The target is a bacterial DUF1801 domain-containing protein.

Target sequence: MTTDAVAALLEDIRVLGENQHQLVQTVRMHLCHLFPAIKEEVKYGGIVFSQDGPFCGVYAYTQHVSVELSQGAKIRDAWGFLQGSGQFRRHLKLRCMADVAQQHLDDYLLLAYQATKH

Starting nanobody (numbered sequentially along the chain): QVQLQESGGGLVQAGGSLRLSCAASGRTSSIGAMGWFRQAPGKEREFVAAISRSGRITKYVDSVKGRFTISRDNSKNTVYLEMNSLKPEDTAVYYCGALLIGVTSPKRASEYAYWGQGTQVTVSS

Modelled complex:
Amino acid sequence: MTTDAVAALLEDIRVLGENQHQLVQTVRMHLCHLFPAIKEEVKYGGIVFSQDGPFCGVYAYTQHVSVELSQGAKIRDAWGFLQGSGQFRRHLKLRCMADVAQQHLDDYLLLAYQATKH
Amino acid sequence: QVQLQESGGGLVQAGGSLRLSCAASGRTSSIGAMGWFRQAPGKEREFVAAISRSGRITKYVDSVKGRFTISRDNSKNTVYLEMNSLKPEDTAVYYCGALLIGVTSPKRASEYAYWGQGTQVTVSS
Repeated sequence: MTTDAVAALLEDIRVLGENQHQLVQTVRMHLCHLFPAIKEEVKYGGIVFSQDGPFCGVYAYTQHVSVELSQGAKIRDAWGFLQGSGQFRRHLKLRCMADVAQQHLDDYLLLAYQATKH
Repeated sequence: QVQLQESGGGLVQAGGSLRLSCAASGRTSSIGAMGWFRQAPGKEREFVAAISRSGRITKYVDSVKGRFTISRDNSKNTVYLEMNSLKPEDTAVYYCGALLIGVTSPKRASEYAYWGQGTQVTVSS
């Protein structure tokens, strides 16, 4: 699962910030739990996650971690946490660990996967 | 074991420039991020700059932002600190440090596994 490229990216994120590193690792853990066959690949400065094709990615920035949902525009956003206005992609912004539960990360990850199957 | 050797220090007038080097030897594959710290007489060793293992992520203390640049050349196992627009308050012994892979908190001196012997930088007015 973890490749040399993912391990190298995680070392970069450690220097970027402890909070960002913890959030990225938490997102990875949630994805592996929800999708046991999930694959990771470093792309675009983050980690792209694939099961039967790519459906989301996680990206660390100086003030937050973004979870991008490849077909997030198809998700009926009941909780209102999706950001972005493009044709396909939406994202969640996670600033602290509490955001993982408060922004319904697991629910959005499941919806993001389902959105790629239509 | 990892050994770190700093070089490039010296005496320079205010407004001048210096480039410090830190050559790593030994089991360098275990090294993650690297950093520069400095210590003026009677003061604690303070964080100056850090660079990730890949060289892509850098951090600086606010007082040196825009004046100092950290970089690394992994083919030479060497980290650099280019110091421009030097001020008398930059006078200190500069130490290179190395974190092991997997260690977080590049600003905390206590987390560093290896240190060089230091190189003196003196900035006169």

Nothing here is measured, so every structure and binding effect is a computational prediction.

The first mutant is V103T, in the nanobody's CDR3, where the valine only grazes target R14. Predicted binding improves, so this becomes the parent, the best design so far and the base for further mutations. Threonine is just as far from a real contact, so the interface doesn't explain the gain.

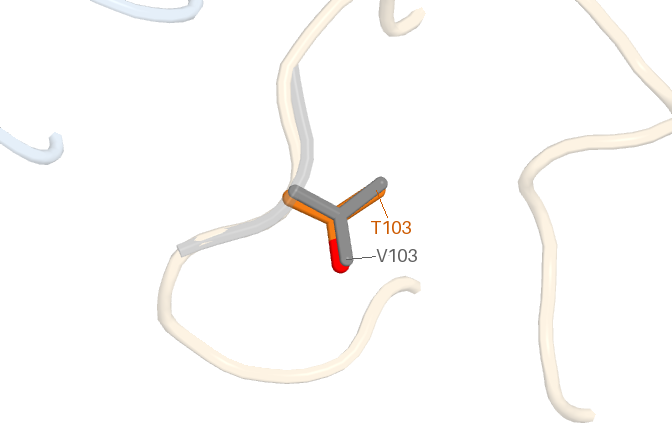
V103T, with no target residue near enough to draw; close-ups show old side chains in gray, new ones in orange and target residues in blue. Each close-up shows one of several predicted models, with close polar atoms joined by dashes; only those that persist from model to model count as bonds in the text.

S54Q changes a CDR2 serine that hydrogen-bonds to target D12. It makes for a much worse predicted binder, with no reliable docking. Glutamine can donate hydrogen bonds too, but is probably too long to do so from this spot.

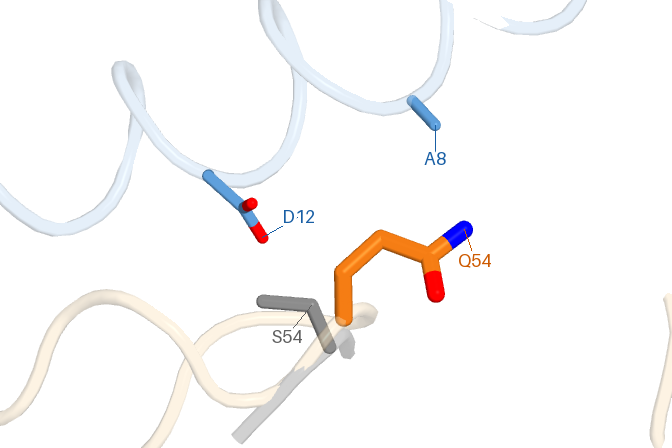
S54Q with target A8 and D12.

I101F, G102P and S105T come together in CDR3. In the parent, I101 rests against target E11, the G102 backbone hydrogen-bonds to target E11 and R14, and S105 bonds to target E18. The mutant is predicted to fall far short of the parent, and its placement is uncertain. Proline is a suspect because it has no backbone NH to donate, but the three effects can't be separated.

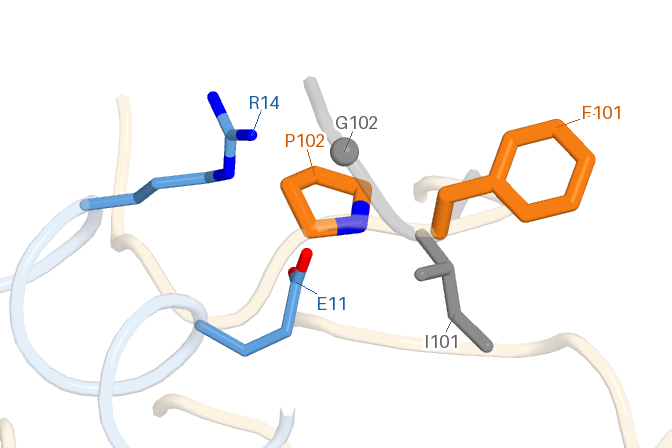
G102P and I101F overlaid on the parent's pose, with target E11 and R14.

Next are S52R, T103E and P106F. S52 in CDR2 hydrogen-bonds to target D12 and lies against D12 and V15, T103 skims target R14, and P106 leans on target V15. Predicted binding is sharply down, and no convincing complex emerges. Two much larger side chains near V15 could crowd the helix, though no single mutation can be blamed.

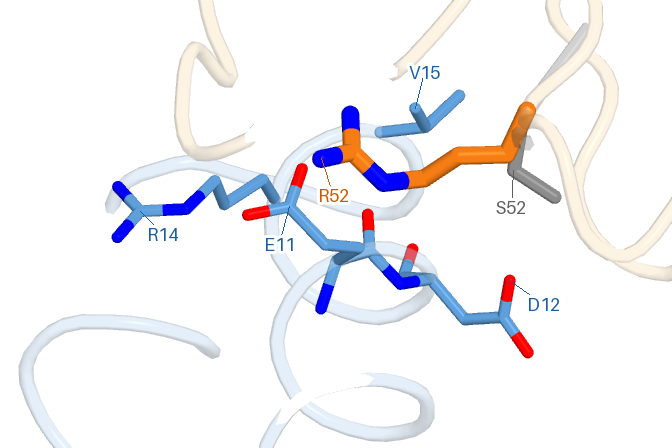
S52R overlaid on the parent's pose, with target E11, D12, R14 and V15.

T104S trims a CDR3 threonine that hydrogen-bonds to target R14 and packs against E18. This one is a keeper, predicted to bind better, and becomes the parent. Serine only brushes those two residues, so the gain isn't from added contacts. Losing the methyl may let the loop settle more comfortably.

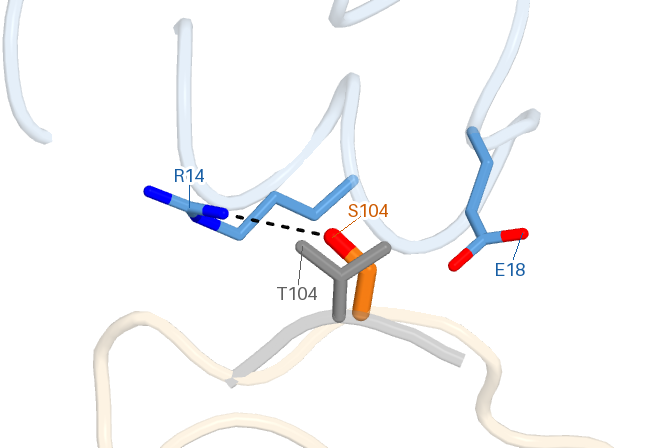
T104S with target R14 and E18.

S54T adds a methyl to the serine that bonds to target D12. Were the nanobody to take it on, the expected result would be a loss of binding. Yet threonine keeps that hydrogen bond, adds another through the backbone and packs against D12. The contacts don't account for the loss.

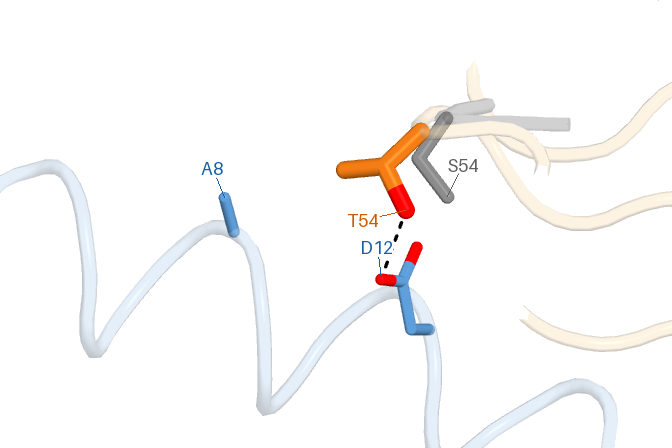
S54T with target A8 and D12.

S105D replaces a serine that now sits only loosely by target R14 and E18. Predicted binding worsens. The aspartate finds no lasting contact, plausibly because its negative charge is unwelcome near E18.

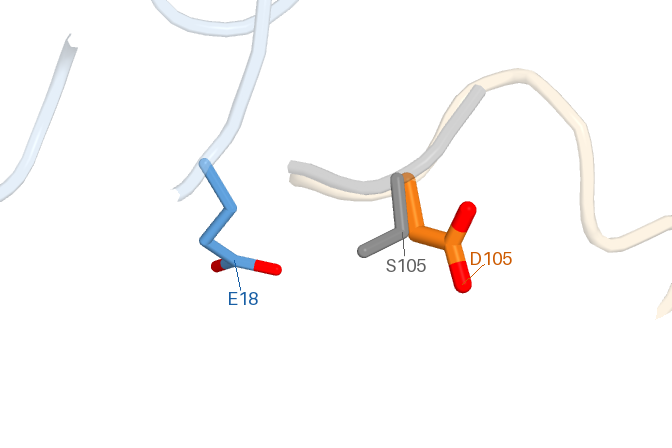
S105D with target E18.

T103I swaps the threonine at the fringe of target R14 for a larger, nonpolar residue. It makes for a worse binder in the model. Isoleucine also hardly reaches R14. With threonine beating both valine and isoleucine, this position may simply prefer a polar group facing solvent.

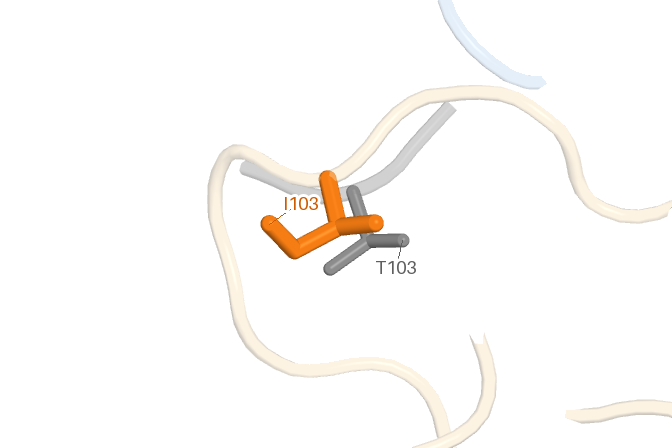
T103I, with no target residue near enough to draw.

K59M alters a CDR2 lysine that lies across target V15 and L16 and hydrogen-bonds to the L16 backbone. Its predicted binding outperforms the parent's, so it is carried forward. Methionine gives up the hydrogen bond and the L16 contact but stays on V15. Elsewhere, nanobody R53 now packs against target E11, and both R53 and S54 gain backbone hydrogen bonds with target D12. An uncharged side chain likely suits this hydrophobic patch and may let CDR2 seat more closely.

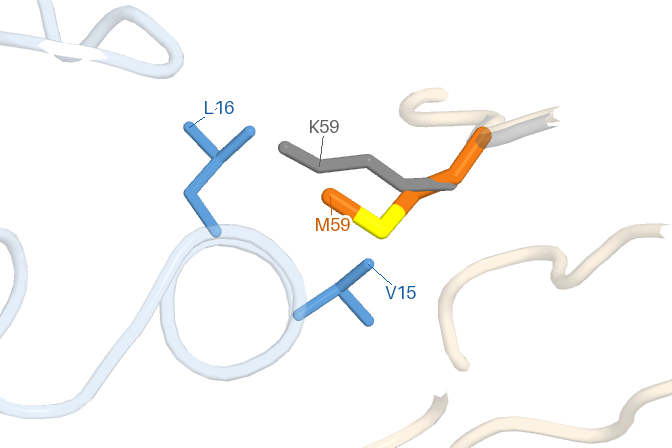
K59M, with the old nanobody overlaid on the new pose, beside target V15 and L16.

I101L rearranges the branching of the side chain that rests on target E11. Predicted binding is far down against the parent. Leucine still packs against E11, but nanobody I57, over in CDR2, loses its contact with target I13. Isoleucine's exact shape may help set how the whole nanobody sits.

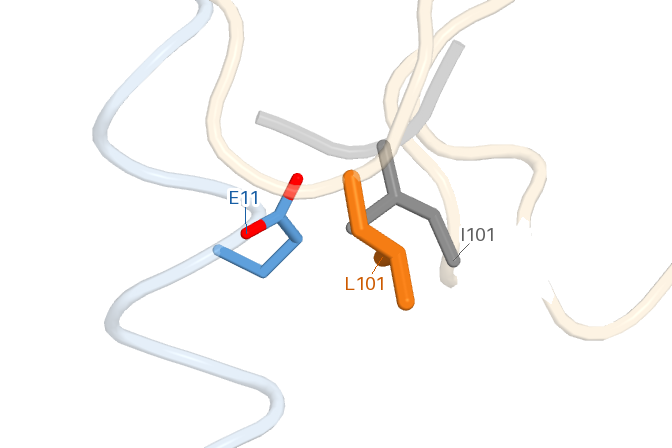
I101L with target E11.

G102D puts a side chain on the glycine whose backbone bonds to target E11. This one is a drop, with far worse predicted binding and no trustworthy pose. There may be no room for a side chain here, and an acid beside E11 would add repulsion.

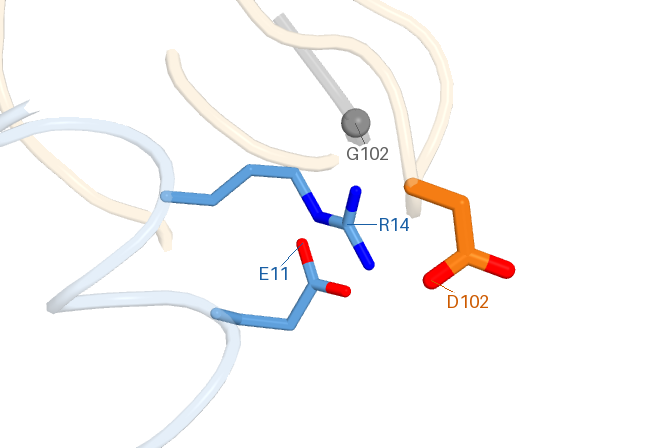
G102D with target E11 and R14.

S52K replaces the serine that bonds to target D12 and nestles against V15. Adopting it would bring a large predicted loss of binding, and the model cannot place the mutant with confidence. Lysine near aspartate sounds attractive, but the space probably fits only a small residue.

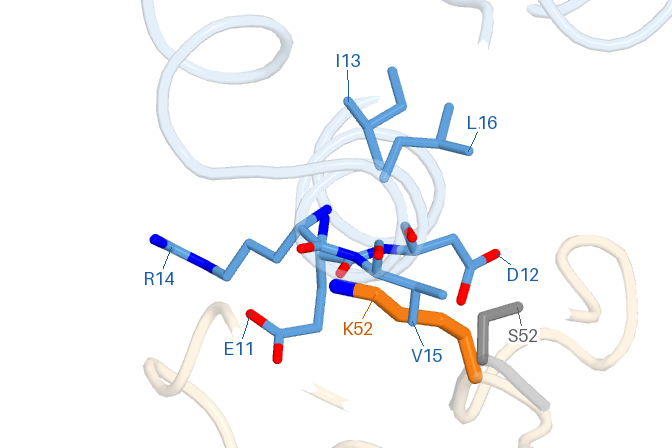
S52K overlaid on the parent's pose, with target E11 through L16.

G55P changes a CDR2 glycine that makes only glancing contact with target D12. Predicted binding worsens greatly, with no dependable docking. Glycine allows backbone angles that proline cannot reach, so the mutation may distort the turn that presents its neighbors to D12.

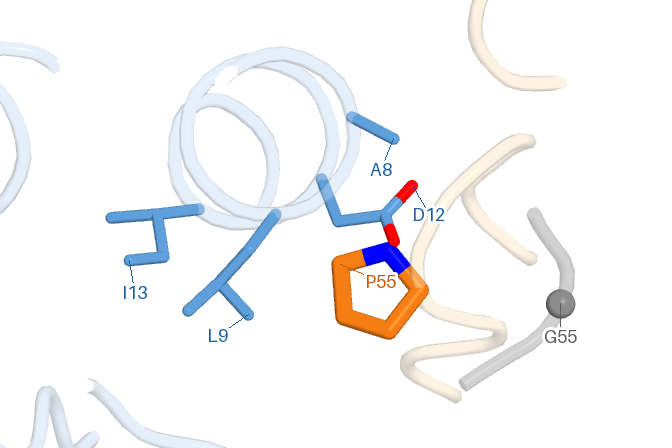
G55P overlaid on the parent's pose, with target A8, L9, D12 and I13.

S52Q tries a neutral amide in place of the serine against target D12 and V15. It makes for a far worse predicted binder, again without a settled pose. Since glutamine, lysine and the arginine-containing triple all fare this way, size looks a likelier problem than charge.

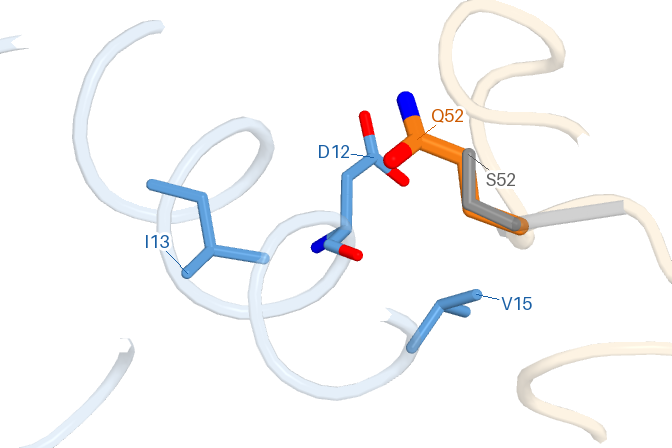
S52Q overlaid on the parent's pose, with target D12, I13 and V15.

I101N makes the residue packed against target E11 polar. Its predicted binding trails the parent's by a wide margin. Asparagine scarcely reaches E11, nanobody R53 loses its packing on E11 and its backbone bond with D12, and nanobody R56 stops packing against D12. As with leucine, the damage shows up in CDR2, which suggests that I101 supports the fit of both loops.

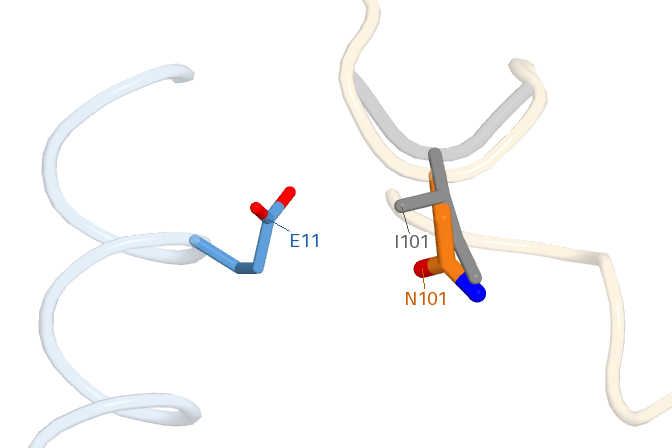
I101N with target E11.

R56M removes a CDR2 arginine that forms a salt bridge with target D12 and packs against L9 and D12. Predicted binding is down. Methionine keeps only a faint touch on D12. The long chain alone evidently isn't enough, and the positive charge probably holds it in place.

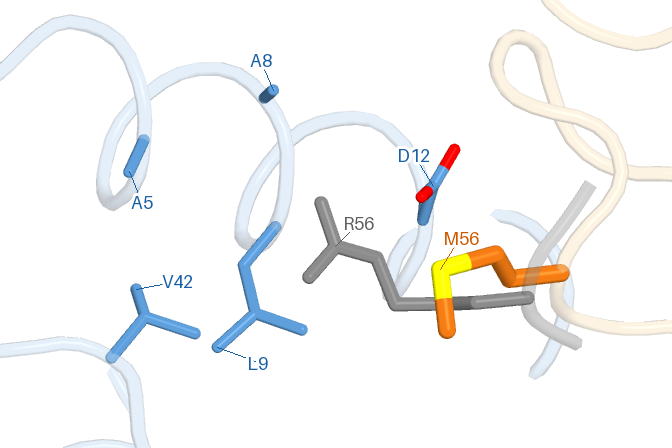
R56M with target A5, A8, L9, D12 and V42.

S104I replaces a serine that, in the current parent, hydrogen-bonds to target E18 and packs against it. The mutant is predicted to bind far worse and is dropped. Isoleucine touches more of the target, lying against R14, G17 and E18, but has no hydroxyl for the bond. Serine beats threonine and isoleucine alike, so this charged patch seems to favor something small and polar.

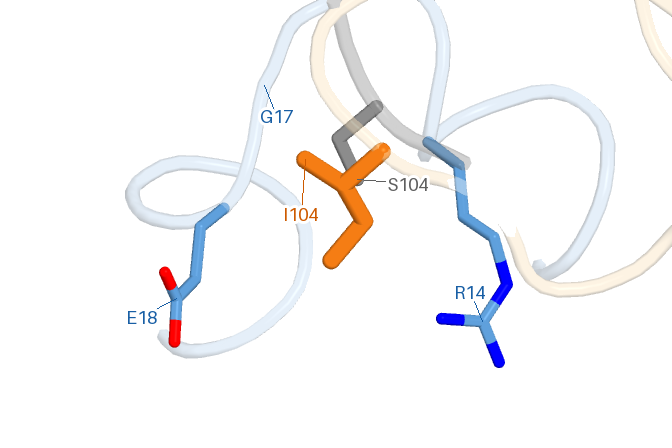
S104I with target R14, G17 and E18.

S54T, P106V and E111S are made together. S54 bonds to target D12 through both backbone and side chain, P106 rests on target V15, and E111 in CDR3 has no persistent target contact. Taking on all three brings a predicted improvement in binding, and they are kept. T54 retains both bonds and adds packing against D12, V106 stays on V15, and S111 remains out of contact. Nanobody M59 now reaches target L16 as well. Fuller coverage of V15 and L16 may help, as might one less acid facing an acidic helix. No single mutation can take the credit, particularly as S54T alone did worse in an earlier parent.

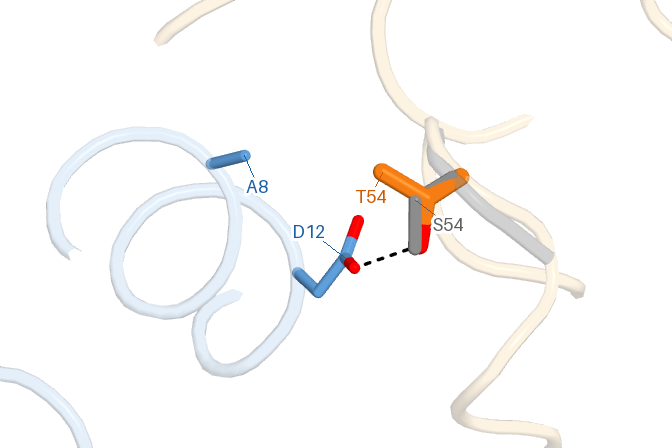
S54T with target A8 and D12.

That triple mutant is the best design overall, carrying S54T, K59M, V103T, T104S, P106V and E111S. It is predicted to bind far better than the starting nanobody, with a confidently modelled interface.

Final sequence: QVQLQESGGGLVQAGGSLRLSCAASGRTSSIGAMGWFRQAPGKEREFVAAISRTGRITMYVDSVKGRFTISRDNSKNTVYLEMNSLKPEDTAVYYCGALLIGTSSVKRASSYAYWGQGTQVTVSS

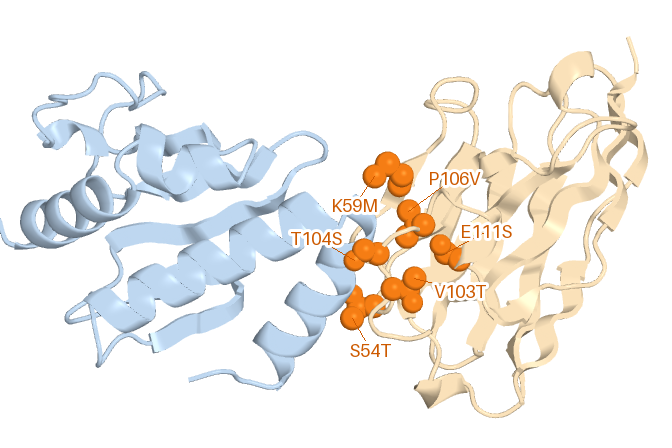
The final complex, with the target in pale blue, the nanobody in pale orange and the side chains that differ from the start as orange spheres.

The predictions favor a nanobody that fits closely along the target's helix from L9 to L16 and reaches E18 just beyond. Target D12 is the hub. It takes hydrogen bonds from small hydroxyl residues at nanobody 52 and 54, backbone bonds from 53 and 54, and a salt bridge from R56, with glycine at 55 likely shaping the turn. Target V15 and L16 suit nonpolar cover from I57 and M59, with V106 also on V15. In CDR3, the model prefers isoleucine at 101 against target E11, glycine at 102 for backbone bonds to target E11 and R14, threonine at 103, and serine at 104 for target E18.

The same predictions argue against long side chains at 52 and 54, proline at 55, losing the charge at 56, even a conservative swap at 101, bulk at 104, and acids at 102 or 105. Extra contacts alone don't reliably help, and keeping both loops seated appears to matter more.